The target is an L,D-transpeptidase family protein from a Clostridiales bacterium, possibly a single domain: MKLMIIKSRRVLHLLENEKSRFVCPIALGREPLGTKKMEGDGKTPEGIYHICLVKADGKYGRSLGLDYPSAQDAMSAFNEGRIDEQTLEAINLAHAQSRRPPWGTPLGGEIYIHEGGTDSDWTAGCIAVSPSDMDEIYPIWERITQVVIVA

The starting design is a 90-residue minibinder: QRRGRSRAEDLAALRRFYEAYVDALAPELSERTLRVMRSGAYVEAVYNASRSPEEAAERLRRLIEQMIFGLNISPESLSRAAERGDEAFR

The two are predicted to dock like this:
Amino acid sequence: MKLMIIKSRRVLHLLENEKSRFVCPIALGREPLGTKKMEGDGKTPEGIYHICLVKADGKYGRSLGLDYPSAQDAMSAFNEGRIDEQTLEAINLAHAQSRRPPWGTPLGGEIYIHEGGTDSDWTAGCIAVSPSDMDEIYPIWERITQVVIVA
Amino acid sequence: QRRGRSRAEDLAALRRFYEAYVDALAPELSERTLRVMRSGAYVEAVYNASRSPEEAAERLRRLIEQMIFGLNISPESLSRAAERGDEAFR
Repeated sequence: MKLMIIKSRRVLHLLENEKSRFVCPIALGREPLGTKKMEGDGKTPEGIYHICLVKADGKYGRSLGLDYPSAQDAMSAFNEGRIDEQTLEAINLAHAQSRRPPWGTPLGGEIYIHEGGTDSDWTAGCIAVSPSDMDEIYPIWERITQVVIVA
Repeated sequence: QRRGRSRAEDLAALRRFYEAYVDALAPELSERTLRVMRSGAYVEAVYNASRSPEEAAERLRRLIEQMIFGLNISPESLSRAAERGDEAFR
């Protein structure tokens, strides 16, 4: 299964065999236009991610941590001079070993899909879903092989 | 597709795979990008995290594709890189 997050529509789809089995509203980071480029920019990242951390008792409740920054994010940042070569290698190596990338770099980290209000874009970059909608996603998180976030 | 290779033989095949793949892409990449893609850090790390040399090759291919995502790489170069990597892995 995959999660498809469409930022422009403020929706999350749960896809099975390319078909939407479930759809819910979401809230984005407070700066909803454009992909995340740096820690503190208030933007929700765009790209292909994976669930790498699961919390039943996160700050806002149940939470699914994404492996942001991706290797794509890191290469883009490196080419634009936002991170150095050593930082890029650490991120690439983590992905190559299927580990959580370092979250203490200039790109930031700790991007979650977590419980919270969906009436407005209020996060620092995380994706908020209602607790009732999380009831549909959280129990099956191990079957989610990708989280795709598009503009 | 051979089973029963030693660790050293697996690593040599994976290094050939990775190098051939990256070398086929090189004409379309900056020197700065090539230097980071040619890091010696990836092949053994991926092999150690994989259940087989074939799985490691697939992971290395995915890593390369992630690193070049959004770059203006021709479809012909991508196809050639896949063929060169597969030949070198054999």

The site is mostly helical, running from target A71 to S98, and binder helices 2, 3 and 4 lie against it. All structures and outcomes here are computed predictions, not laboratory results. Substitutions are always in the binder, and each mutant is compared with the parent, the best design so far.

Problem. Binder R35 forms a salt bridge with target E85, S39 hydrogen-bonds to target E89, and A45 touches target Q97. How does predicted binding shift with R35L/S39E/A45L?

Solution. It shifts sharply downward, and the mutant cannot be placed reliably. Removing a salt bridge while putting an acid beside a glutamate may contribute, but the substitutions are not separated.

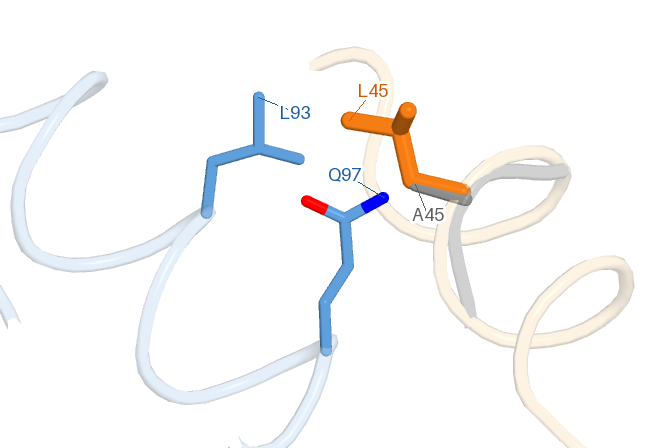
A45L near target L93 and Q97, overlaid on the parent's pose, with the old side chain gray, the new orange and target residues blue. In every panel, a dashed line is a polar contact in that particular model; the text goes by what most predictions agree on, which may be fewer bonds.

Problem. Binder Q66, in helix 4, rests against target A71. Is predicted binding increased, decreased or unchanged by Q66S?

Solution. Increased, so this becomes the parent. Serine only grazes target A71, Q72 and M75, while binder R59 gains a hydrogen bond to the target A96 backbone. A smaller residue may let the helix settle better.

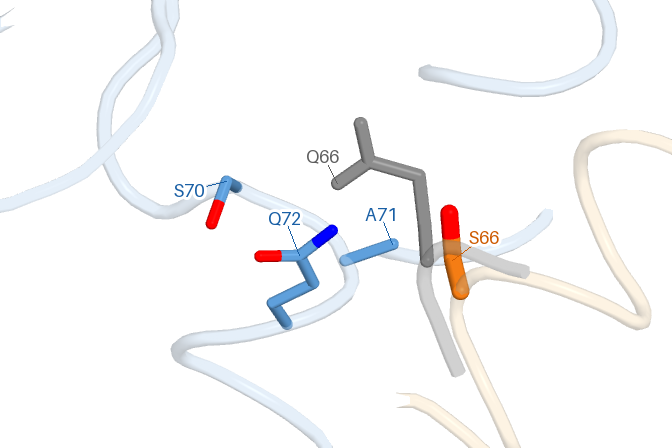
Q66S with target S70, A71 and Q72.

Problem. Binder A41 touches target E89, S66 grazes target A71, Q72 and M75, and F69 lies against target Q72. Is A41R/S66Q/F69K tolerated without loss of predicted affinity?

Solution. No, much predicted affinity is lost. Q66 and K69 meet target A71 and Q72, but R41 hardly reaches the target, and binder S39 and R59 lose their hydrogen bonds. Undoing Q66S probably accounts for some of this.

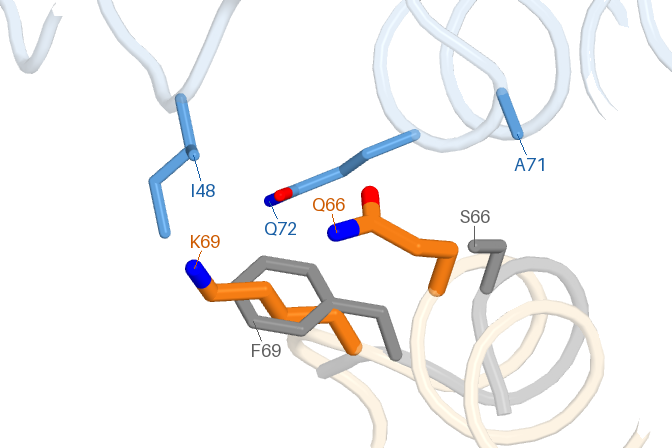
S66Q/F69K with target I48, A71 and Q72.

Problem. In helix 4, binder L63 contacts target N92 and M67 contacts target M75, while I68 has no steady partner. Does L63Y/M67I/I68G compromise modelled binding?

Solution. Yes, severely, and no dependable complex emerges. Reshaping two contact residues could spoil the fit, and glycine could weaken the helix.

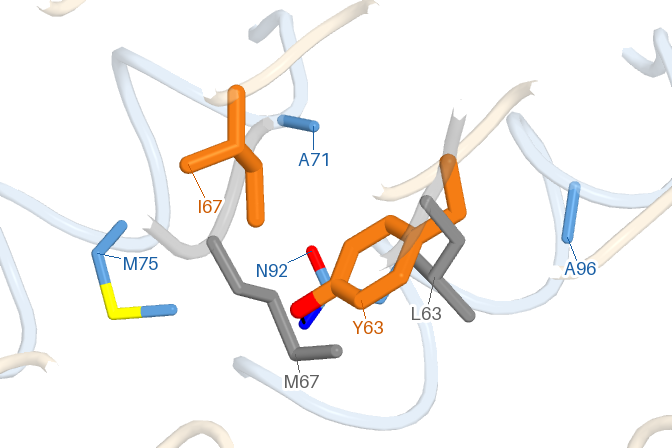
L63Y/M67I with target A71, M75, N92 and A96.

Problem. Binder R59 hydrogen-bonds to the target A96 backbone. Would you expect R59Q to destabilise the complex?

Solution. Yes, the complex is predicted to be less stable. Glutamine merely brushes target A96, probably because it is too short to replace arginine's hydrogen bond.

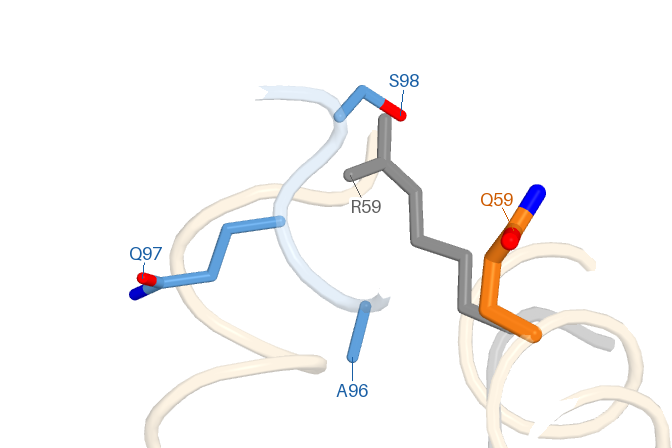
R59Q with target A96, Q97 and S98.

Problem. Binder F69 lies against target Q72. How does predicted binding shift, if at all, with F69T?

Solution. It stays about level, and the parent is kept. Threonine also contacts target Q72, suggesting the aromatic ring is dispensable.

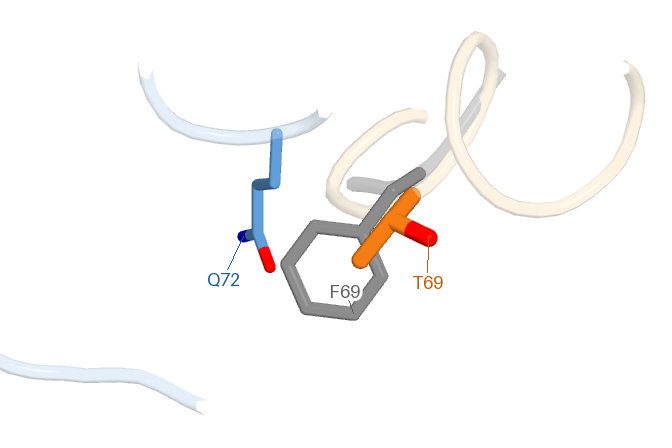
F69T with target Q72.

Problem. Binder R32 lies against target F78 and hydrogen-bonds to its backbone, A45 makes a backbone hydrogen bond to target Q97, and R59 bonds to target A96. Classify the predicted effect of R32M/A45S/R59L on binding.

Solution. Greatly decreased, with the binder's placement uncertain. Neither methionine nor leucine can donate a side-chain hydrogen bond, so two anchors may fail together.

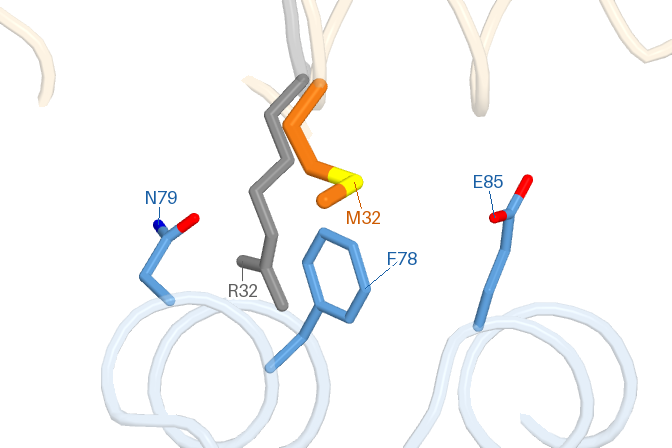
R32M near target F78, N79 and E85, overlaid on the parent's pose.

Problem. Binder A41, in helix 3, touches target E89. Is A41R alone tolerated without loss of predicted affinity?

Solution. No, predicted affinity falls. R41 makes a backbone hydrogen bond with target E89 but no salt bridge, and binder S39 gains a bond to target E85. These contacts do not explain the loss.

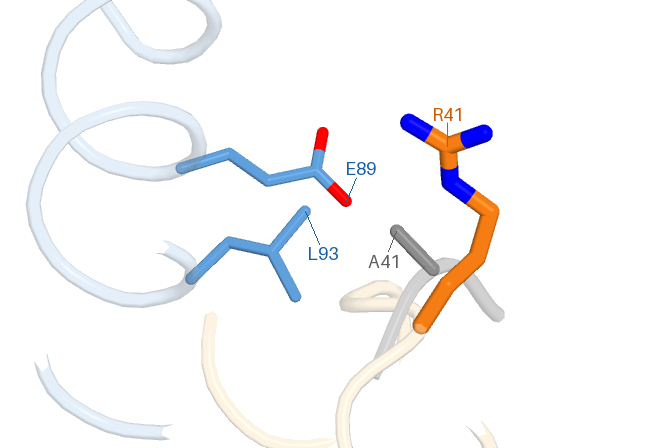
A41R with target E89 and L93.

Problem. Binder Y42 covers target E89, N92 and L93 and hydrogen-bonds to N92. Binder L63 also meets target N92, and F69 meets target Q72. Does Y42R/L63N/F69Y compromise modelled binding?

Solution. Yes, badly, leaving no trustworthy binding geometry. Losing both the ring and the leucine around target N92 is a plausible cause, though neither is tested alone.

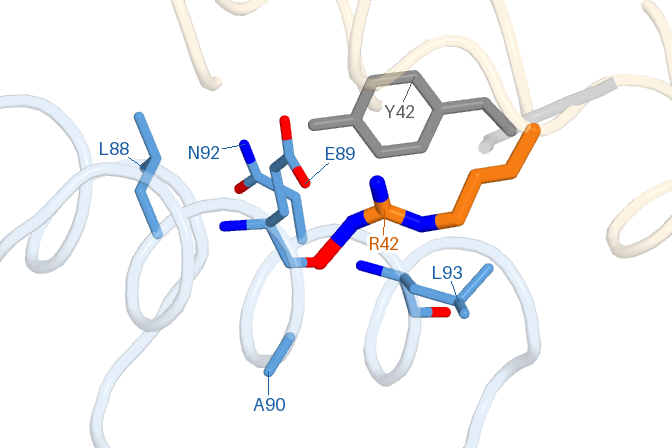
Y42R with target L88, E89, A90, N92 and L93.

Problem. Binder G40, in the loop between helices 2 and 3, has no steady target contact. Would you expect G40D to destabilise the complex?

Solution. No, the complex is predicted to be more stable, and this becomes the parent. Aspartate makes no lasting contact either, so contacts offer no explanation; it may steady the loop.

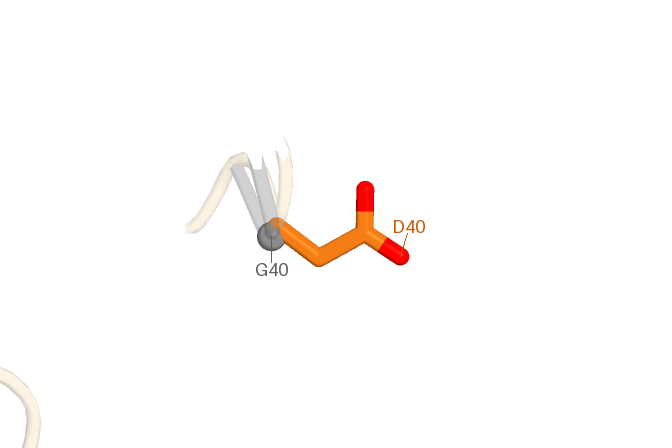
G40D, with no target residue close enough to draw.

Problem. Binder R32 bonds to target F78, V36 sits among target F78, E85 and L88, and S39 bonds to target E89. How does predicted binding shift with R32D/V36L/S39T?

Solution. It shifts far downward. L36 adds target M75 and T39 keeps the hydrogen bond, but D32 leaves the target and binder A41 loses target E89. The short, acidic residue at 32 is the likeliest cause.

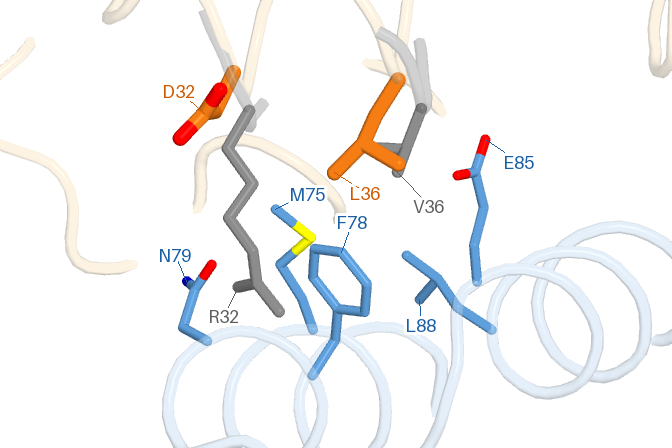
V36L/R32D with target M75, F78, N79, E85 and L88.

Problem. Binder V46 contacts target A96, N48 has no steady partner, and F69 contacts target Q72. Classify the predicted effect of V46A/N48D/F69G on binding.

Solution. Increased, giving a new parent. A46 and G69 only skim their partners, and D48 has none. Binder S66 gains a backbone-to-backbone hydrogen bond with target Q72, and binder V36 and A45 gain packing against target M75 and Q97, respectively. Binder A41 loses target E89, and R59 loses its bond to target A96. Less bulk may allow closer seating, but no single substitution can be credited.

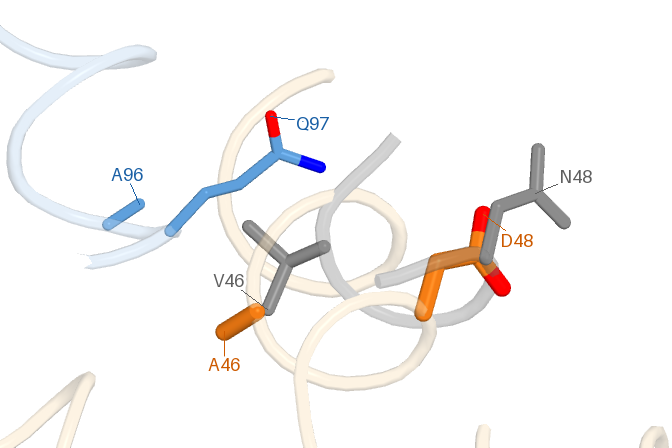
V46A/N48D with target A96 and Q97.

Problem. Binder V36 nestles among target M75, F78, E85 and L88, Y42 covers target E89, N92 and L93, and A46 skims target A96. Is V36F/Y42H/A46L tolerated without loss of predicted affinity?

Solution. No, the predicted loss is large and the docking unreliable. Larger residues at 36 and 46 may crowd the interface, and histidine may not replace tyrosine's packing.

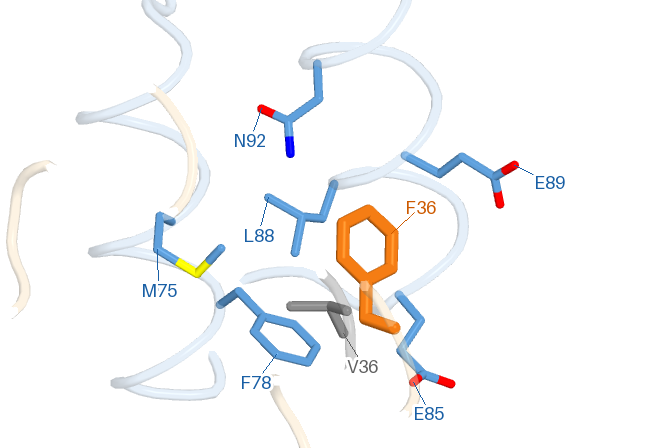
V36F with target M75, F78, E85, L88, E89 and N92.

Problem. Binder R32 still lies against target F78 and bonds to its backbone. Does R32H compromise modelled binding?

Solution. Yes, modelled binding weakens. Histidine keeps the packing but loses the hydrogen bond, suggesting that arginine's reach matters.

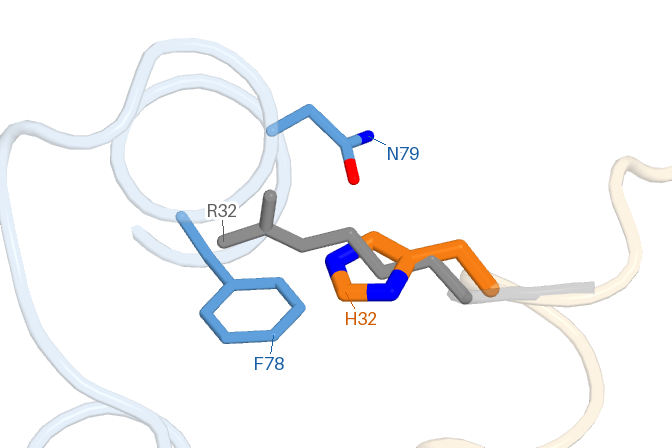
R32H with target F78 and N79.

Problem. Binder R32 holds target F78, T33 grazes target M75 and N79, and A49 touches target Q97. Would you expect R32Q/T33I/A49L to destabilise the complex?

Solution. Yes, predicted stability drops, and the parent stays. Q32, I33 and L49 lie against target F78, M75 and Q97, respectively, but the hydrogen bond to F78 is again missing, which probably outweighs any added packing.

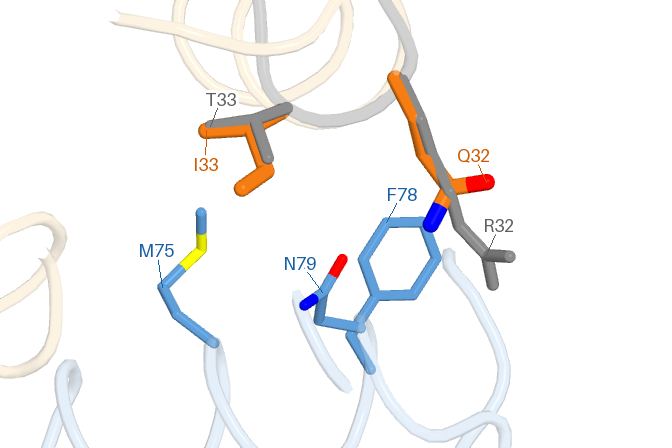
R32Q/T33I with target M75, F78 and N79.

The best design carries G40D/V46A/N48D/Q66S/F69G and has a confidently modelled interface, with predicted binding far better than at the start: QRRGRSRAEDLAALRRFYEAYVDALAPELSERTLRVMRSDAYVEAAYDASRSPEEAAERLRRLIESMIGGLNISPESLSRAAERGDEAFR

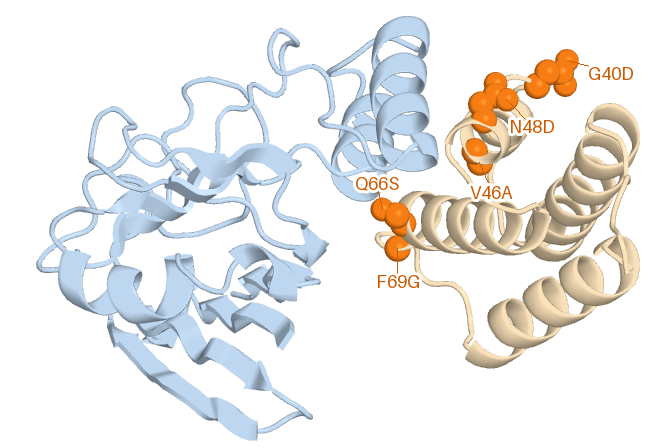
The final complex, with the target pale blue, the binder pale orange and side chains changed from the start as orange spheres.

Against this target, the predictions favor arginine at binder 32, bonding to the target F78 backbone, and at binder 59, which finally bonds to target Q97 and S98. Binder R35 and S39 supply polar partners for target E85 and E89. Binder V36, Y42, L63 and M67 provide the packing across target M75, F78, L88, N92 and L93, although these six are only ever changed in combination. Elsewhere the predictions favor small residues: serine at binder 66 beside target Q72, alanine at 45 and 49 against target Q97, and, as part of a joint change, alanine at 46 and glycine at 69. Aspartate suits loop position 40. They argue against replacing the arginines at 32 and 59, placing arginine at 41, or reshaping several packing residues at once.